# Design review: a minibinder for a Comamonadaceae Hpt domain-containing protein

The target, an Hpt domain-containing protein from Comamonadaceae, or possibly one domain of it: MSTPQEQFRQFLESQRADYRHALPARLQQLQALWTAIDAGAAAPPLGELERLAHTLAGTAGTFGLREVGQAARALEALLAQAGEGGGPLTPGQRAEISRAVAALQDSPRD

The starting 67-residue minibinder: SEEKRRLYREFARYLSDPEIRRLAKKEFRAMKRFYDEVDDEEARRILGPLVEFMEGVVEEMEELEAQ

Structure prediction before any mutation:
């Protein structure tokens, strides 16, 4: 017989496992999007990358991935600042965003 | 479903401490606000089961408190 506390813990563990299982594909999607933007292709605007970062920042902590969430929030902030300019990304902005993407990709996932 | 409602009610009874209930409701409201705000189907898919669970538990808490 399991207690309600044990049932909630099992539910949360299941949700965390599903999130962790899906995370590599989401990070690959994020990397691919940044690579296209950085290459200067007619790729989706920075807003799409910002939206992905926003989602990770808003969900990762809930599922126990604090470092992923912090890295995503840092990336989101850089993208918001870059979007305010309205023009092409400067070399400095590209370097900052590239470092933030790399930091997110390297964040602990366990 | 009857099984889900029974689970929510059992968990609501487990969370009998008024301070814990207050914190649970506060956490639910914050999560619901993000869920309603986000314009991203994948984010909704990710959060949906937890939002549903917490909403069910909070509803049962409120029913128990109203007796």
């Amino acid at each position: 017989m399991s207690t309600p506390q044990e049932q909630f813990r099992q539910f949360l563990e299941s949700q965390r496992a599903d999130y962790r299982h899906a995370l590599p594909a989401r990070l690959q999607q994020l990397q691919a999007l940044w690579t296209a933007i950085d290459a200067g292709a007619a790729a989706p605007p920075l807003g799409e990358l910002e939206r992905l970062a926003h989602t990770l920042a808003g969900t990762a902590g809930t599922f126990g991935l604090r470092e992923v969430g912090q890295a995503a929030r840092a990336l989101e902030a850089l993208l918001a600042q870059a979007g305010e300019g309205g023009g092409p990304l400067t070399p400095g902005q590209r370097a900052e965003i590239s470092r933030a993407v790399a930091a997110l990709q390297d964040s602990p996932r366990d | 479903s009857e099984e889900k409602r029974r689970l929510y009610r059992e968990f609501a009874r487990y969370l009998s401490d008024p301070e814990i209930r207050r914190l649970a409701k506060k956490e639910f409201r914050a999560m619901k606000r993000f869920y309603d705000e986000v314009d991203d189907e994948e984010a909704r898919r990710i959060l949906g089961p937890l939002v549903e669970f917490m909403e069910g538990v909070v509803e049962e808490m409120e029913e128990l408190e109203a007796q």

## The site

The site lay on the target's helices. Binder helix 1 met the target's Pro4, Gln5, Gln7 and Phe8. Helix 2 and the following loop faced its Arg51, His54, Thr55 and Gly58, while helix 3 reached its Phe8, Phe11, Tyr19, Arg26, Thr55, Thr59 and Phe63.

All structures here were generated by a model, and all effects on binding were predicted from them rather than measured. Each candidate carried one or more swaps in the binder and was compared with the parent, the best design up to that point.

## Helix 3 and the flanking helices

The first candidate, p.Pro49Leu, was strongly disfavored by the calculation. The binder's Pro49, in helix 3, had only grazed the target's Phe11 and Gln15, and with leucine the model could not place the binder reliably. So light a contact does little to explain the loss. Proline restricts the backbone, and may have shaped this part of the helix.

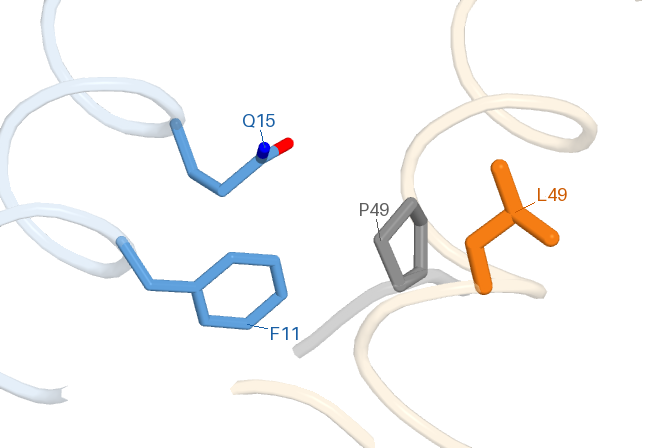
The p.Pro49Leu swap near the target's Phe11 and Gln15, with the old side chain in gray, the new one in orange and target residues in blue. The close-ups each come from a single predicted structure, whose polar contacts are dashed; some don't hold up in repeat predictions, and the text doesn't count them.

A candidate combining p.Phe34Tyr, p.Glu37Gln and p.Ile46Leu underperformed in silico. In the parent, Phe34 of helix 2 rested on the target's His54 and Gly58, loop residue Glu37 hydrogen-bonded to that histidine, and Ile46 of helix 3 lay against the target's Tyr19 and Phe63. The swaps added a hydroxyl, removed a charge and moved a branch point, respectively. No dependable binding arrangement emerged, and the blame could not be divided among them.

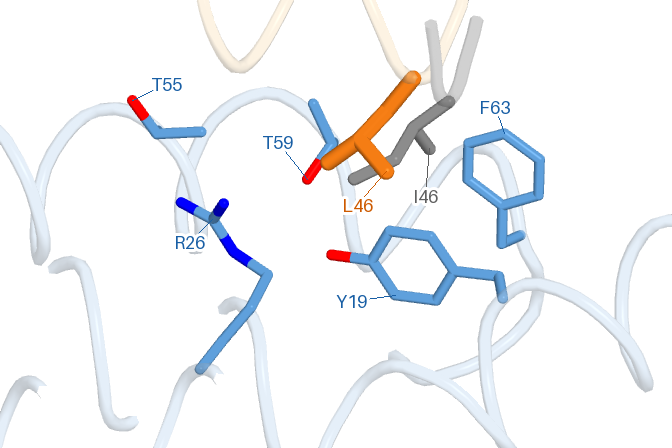
The p.Ile46Leu swap with the target's Tyr19, Arg26, Thr55, Thr59 and Phe63.

In helix 1, p.Tyr14His was predicted to be harmless but brought no gain. Tyrosine had both packed against and hydrogen-bonded to the target's Gln5. Histidine gave up the bond but touched the target's Pro4 as well as Gln5, while the binder's Ala43 drew away from the target's Thr55. The hydrogen bond appeared dispensable, and the parent was retained.

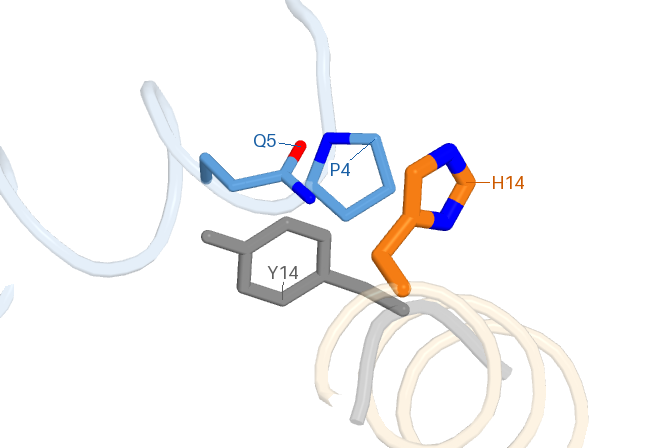
The p.Tyr14His swap beside the target's Pro4 and Gln5.

Together, p.Leu7Ala, p.Phe34Leu and p.Glu42Leu were expected to hurt badly. The parent's Leu7, in helix 1, had leaned on the target's Gln7, its Phe34 on His54 and Gly58, and its Glu42, in helix 3, on Arg26. The candidate's position on the target was uncertain. Less packing surface, the loss of a flat ring over glycine and the loss of an acid beside arginine could each have contributed.

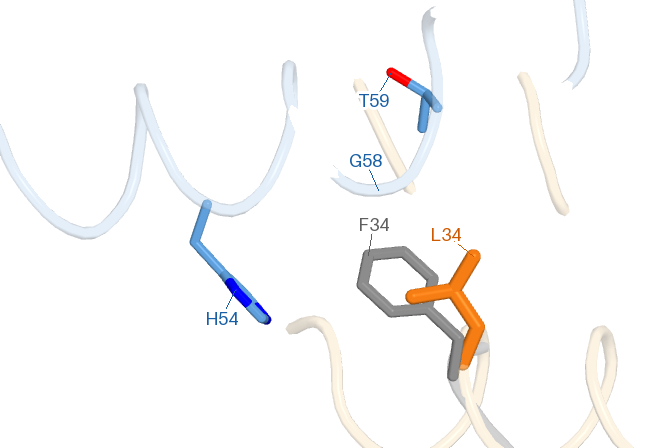
The p.Phe34Leu swap, laid onto the parent's pose, with the target's His54, Gly58 and Thr59.

With p.Leu47His, the binder was predicted to bind far more weakly. Leu47 in helix 3 had nestled against the target's Thr59 and Phe63, and its replacement left the model without a convincing complex. A polar imidazole probably suited this largely nonpolar spot poorly, since it needs hydrogen-bond partners when buried.

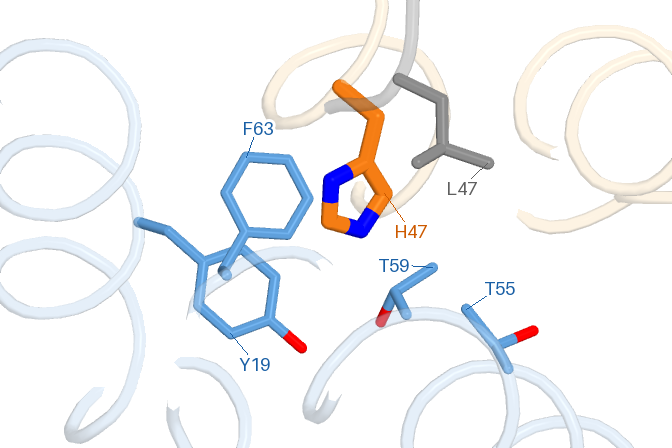
The p.Leu47His swap among the target's Tyr19, Thr55, Thr59 and Phe63.

The calculation disfavored p.Glu42Asn. The binder's glutamate had lain against the target's Arg26, whereas the asparagine candidate could not be docked with confidence. Shorter and uncharged, asparagine may have lacked both the reach and the attraction needed there. The starting design remained the parent.

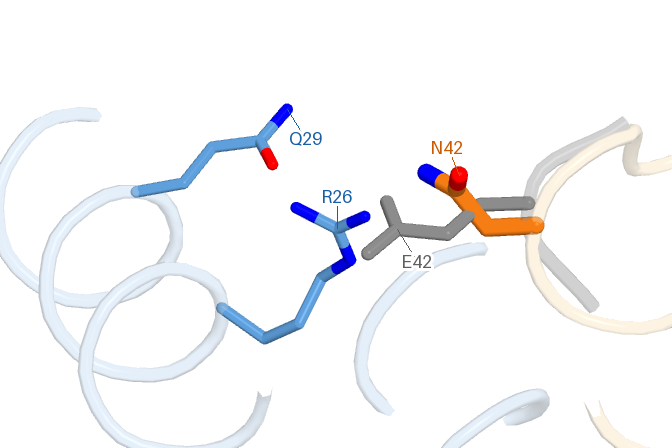
The p.Glu42Asn swap near the target's Arg26 and Gln29.

## The Phe8 patch and the loop after helix 2

The helix 3 swap p.Phe53Ala outperformed the parent in silico and was carried forward. Alanine still touched the target's Phe8 and Phe11, as the ring had. Elsewhere, the binder's own Phe11 shifted from the target's Pro4 to Gln5, and the target's Thr55 exchanged contact with the binder's Ala43 for contact with its Phe34. Removing bulk may have let the binder settle differently, given that its Phe11 and Phe53 had both pressed on the target's Phe8.

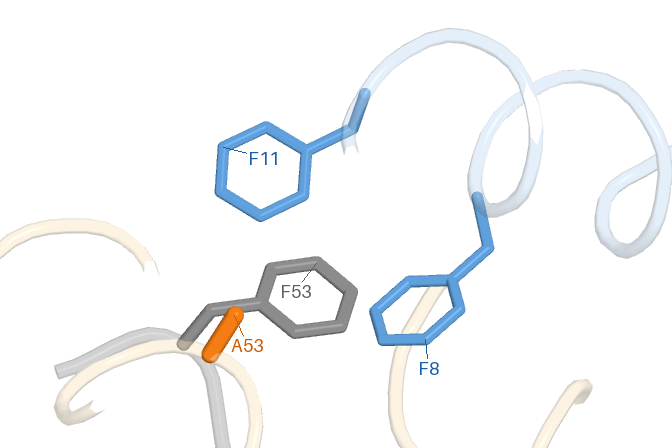
The p.Phe53Ala swap facing the target's Phe8 and Phe11.

Lengthening a loop residue with p.Asp40Glu was predicted to be very harmful. In this parent, Asp40 formed salt bridges with the target's Arg26 and Arg51 and packed against its Thr55. Glutamate kept the charge, yet no trustworthy pose was found. Its extra methylene may have misplaced the carboxylate or disturbed the loop, suggesting that geometry mattered as well as charge.

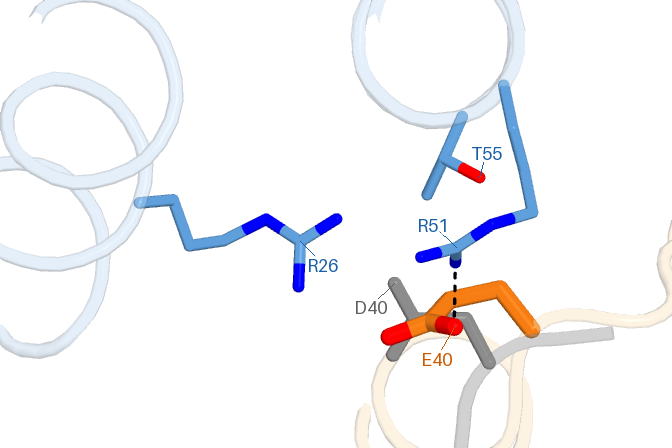
The p.Asp40Glu swap with the target's Arg26, Arg51 and Thr55.

The candidate bearing p.Phe11Leu was predicted to bind more tightly and became the parent. From helix 1, leucine met the same target residues as phenylalanine had, Gln5 and Phe8. The contacts therefore did not explain the gain, though a smaller, more adaptable hydrophobic side chain may have fitted between them more comfortably.

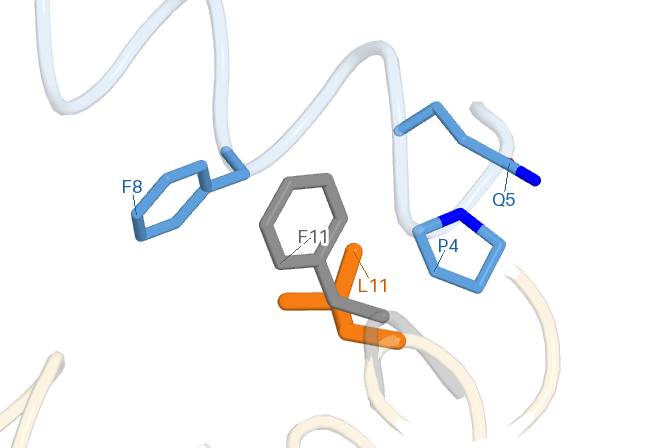
The p.Phe11Leu swap beside the target's Pro4, Gln5 and Phe8.

In helix 2, p.Ala30Lys was expected to help, and it was kept. Neither side chain had a lasting contact with the target. The binder's Val38 now reached the target's Thr55 and its Leu47 reached Thr62, while its Asp40 lost a salt bridge to Arg51 and a hydrogen bond to Thr55. Any benefit was presumably indirect, perhaps through a small shift in how the binder sat.

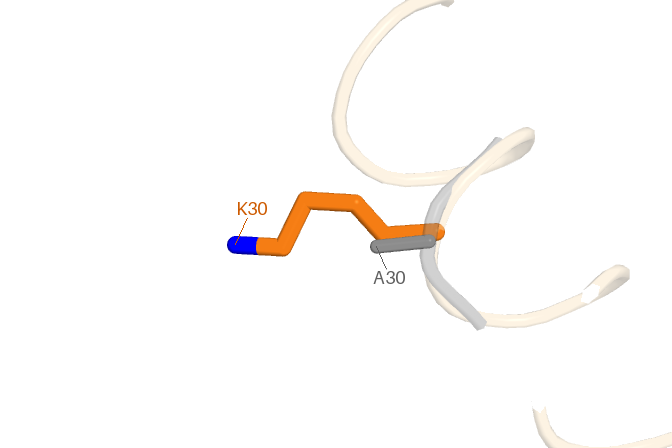
The p.Ala30Lys swap, with no target residue near enough to be drawn.

The combination of p.Glu10Asp, p.Leu11His and p.Val57Ile fell far short of the parent in silico. In helix 1, Glu10 had rested on the target's Pro4 and Leu11 on its Gln5 and Phe8, a ring that Val57 of helix 3 only brushed. The model no longer settled on a binding mode. A polar histidine against the target's Phe8 was a plausible cause, but it was not tested alone.

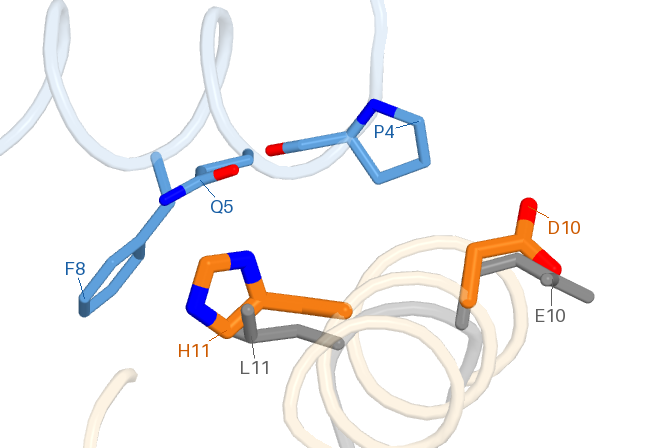
The p.Leu11His and p.Glu10Asp swaps near the target's Pro4, Gln5 and Phe8.

A candidate with p.Tyr14Leu, p.Leu15Ala, p.Ala43Gly and p.Ala53Phe was favored by the calculation, and all four swaps were carried forward. Leu14 added the target's Pro4 to the Gln5 contact that tyrosine had made, while loop position 15 still had no regular partner. In helix 3, Gly43 skimmed the target's Thr55, where alanine had skimmed Thr59 too, and the binder's Ile46 gained contact with Thr59.

The restored Phe53 covered the target's Phe8 and Phe11, whereas alanine in this parent had reached only Phe11. No single swap could be credited, but the smaller leucine now at binder position 11 may have made room for the ring.

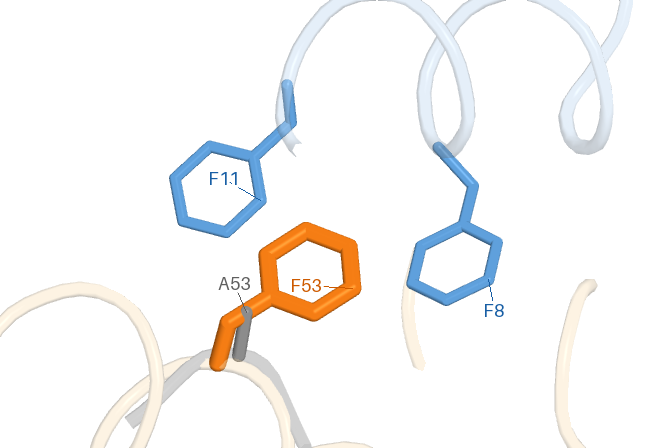
The p.Ala53Phe swap facing the target's Phe8 and Phe11.

## The Thr55–Phe63 surface and the helix 1 edge

Trimming helix 2 with p.Met31Ala was predicted to weaken binding. Methionine had made only glancing contact with the target's Thr62, and alanine had no stable contact. The binder's Phe34 also parted from the target's Thr55, and its Leu47 from Phe63. Met31 may thus have served mainly to support the side chains that did the packing.

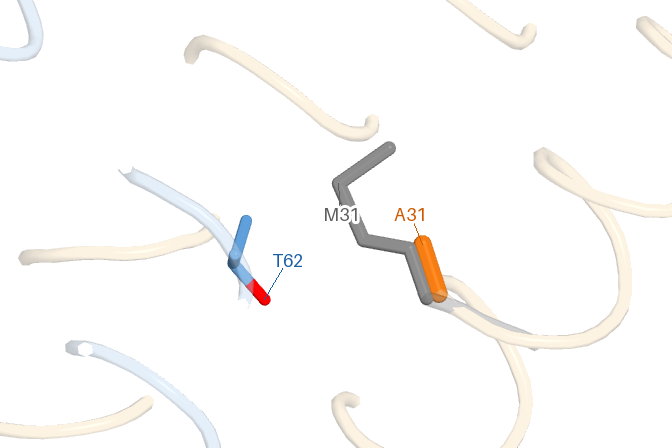
The p.Met31Ala swap near the target's Thr62.

The loop swap p.Asp39Gly was expected to make little difference, and it was not adopted. The backbone hydrogen bond from the binder's Asp39 to the target's Arg51 disappeared, as did the bond from its Glu37 to His54. These polar contacts evidently contributed little to the prediction, perhaps because water could readily replace them.

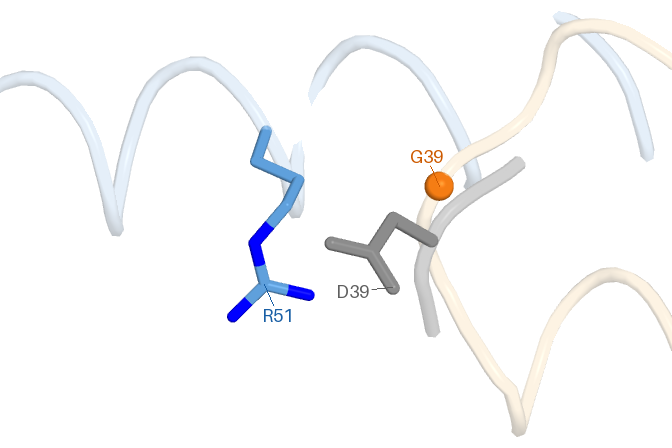
The p.Asp39Gly swap beside the target's Arg51.

Returning to the starting residue with p.Leu11Phe was heavily disfavored by the calculation. The binder's leucine had packed on the target's Pro4 and Phe8, while phenylalanine met Gln5 and Phe8. That small shift hardly accounted for so large a drop. Leucine had now been preferred with either alanine or phenylalanine at binder position 53, and the larger ring there may have worsened crowding around the target's Phe8.

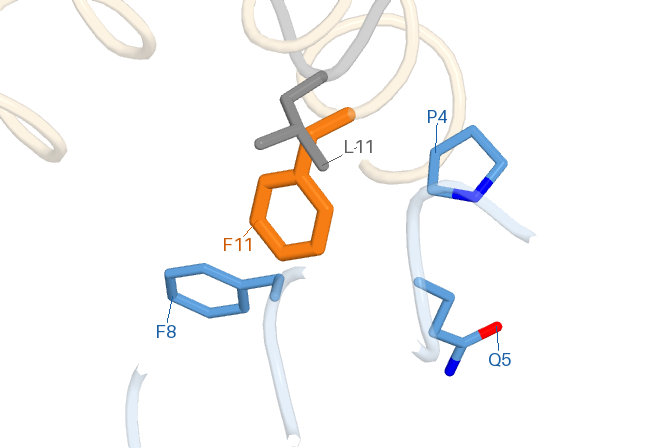
The p.Leu11Phe swap with the target's Pro4, Gln5 and Phe8.

Made together, p.Asp40Tyr, p.Leu47Gly, p.Leu50Phe and p.Phe53Ala were predicted to be severely harmful. In this parent's model, Asp40 again bridged the target's Arg26 and Arg51 and touched Thr55. Along helix 3, Leu47 met the target's Thr59, Thr62 and Phe63, Leu50 met Phe63, and Phe53 met Phe8 and Phe11. No credible complex remained. The swaps removed a charge, stripped away packing surface and added bulk elsewhere, so several causes were possible.

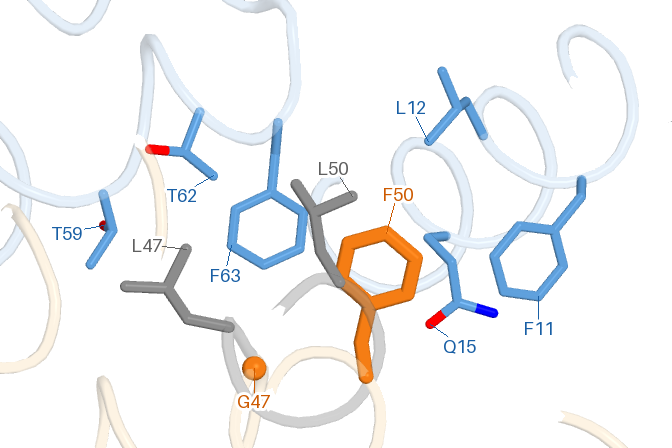
The p.Leu50Phe and p.Leu47Gly swaps with the target's Phe11, Leu12, Gln15, Thr59, Thr62 and Phe63.

The candidate carrying p.Glu10Asp, p.Val38Pro and p.Glu63Lys was predicted to bind more tightly, and it replaced the parent. Asp10 kept glutamate's contact with the target's Pro4. Pro38 gave up valine's contact with the target's Thr55, and binder position 63, in helix 3, stayed clear of the target. The binder's Phe34 gained the target's Thr59, while its Asp39 lost the backbone bond to Arg51, its Asp40 the salt bridge to Arg26, and its Glu42 the packing against that arginine. Proline may have stiffened the loop usefully, but the contacts gave no clear explanation and no swap was isolated.

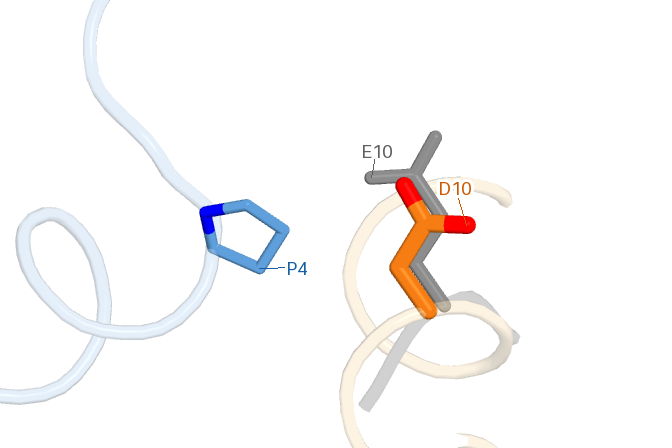
The p.Glu10Asp swap beside the target's Pro4.

## The assembled interface

That last candidate was the best overall, with a confidently modelled interface, and it far outperformed the starting design in silico. It carried p.Glu10Asp, p.Phe11Leu, p.Tyr14Leu, p.Leu15Ala, p.Ala30Lys, p.Val38Pro, p.Ala43Gly and p.Glu63Lys.

Its sequence: SEEKRRLYRDLARLASDPEIRRLAKKEFRKMKRFYDEPDDEEGRRILGPLVEFMEGVVEEMEKLEAQ

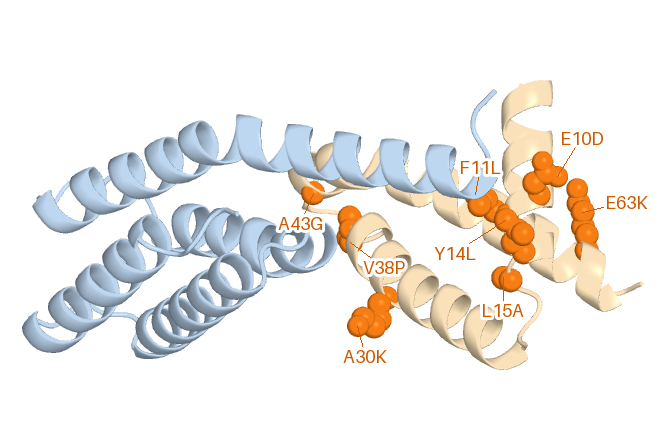
The whole final complex, with the target in pale blue, the binder in pale orange and side chains that differ from the start as orange spheres.

## What this target wants from a binder

The predictions favored hydrophobic packing on two patches. On the first, the binder's Leu7, Asp10, Leu11 and Leu14 lined the target's Pro4, Gln5, Gln7 and Phe8, with Phe53 against the target's Phe8 and Phe11. Leucine was preferred to phenylalanine at binder position 11, while the choice at 53 seemed to depend on its surroundings.

On the second patch, the binder's Phe34 spanned the target's His54, Thr55, Gly58 and Thr59. Its Ile46 met Tyr19, Arg26, Thr59 and Phe63, and its Leu47 met Thr59, Thr62 and Phe63. Positions 34 and 46 were changed only alongside others, so their requirements remained less certain.

The calculations also favored two binder acids: Asp40, finally hydrogen-bonded to the target's Thr55, and Glu42, finally in a salt bridge with its Arg26. The hydrogen bonds from binder positions 14, 37 and 39 looked more expendable. The predictions argued against histidine at binder position 47, a longer acid at 40 and asparagine at 42, and they favored keeping Pro49 and Met31 even though both had made little direct contact with the target.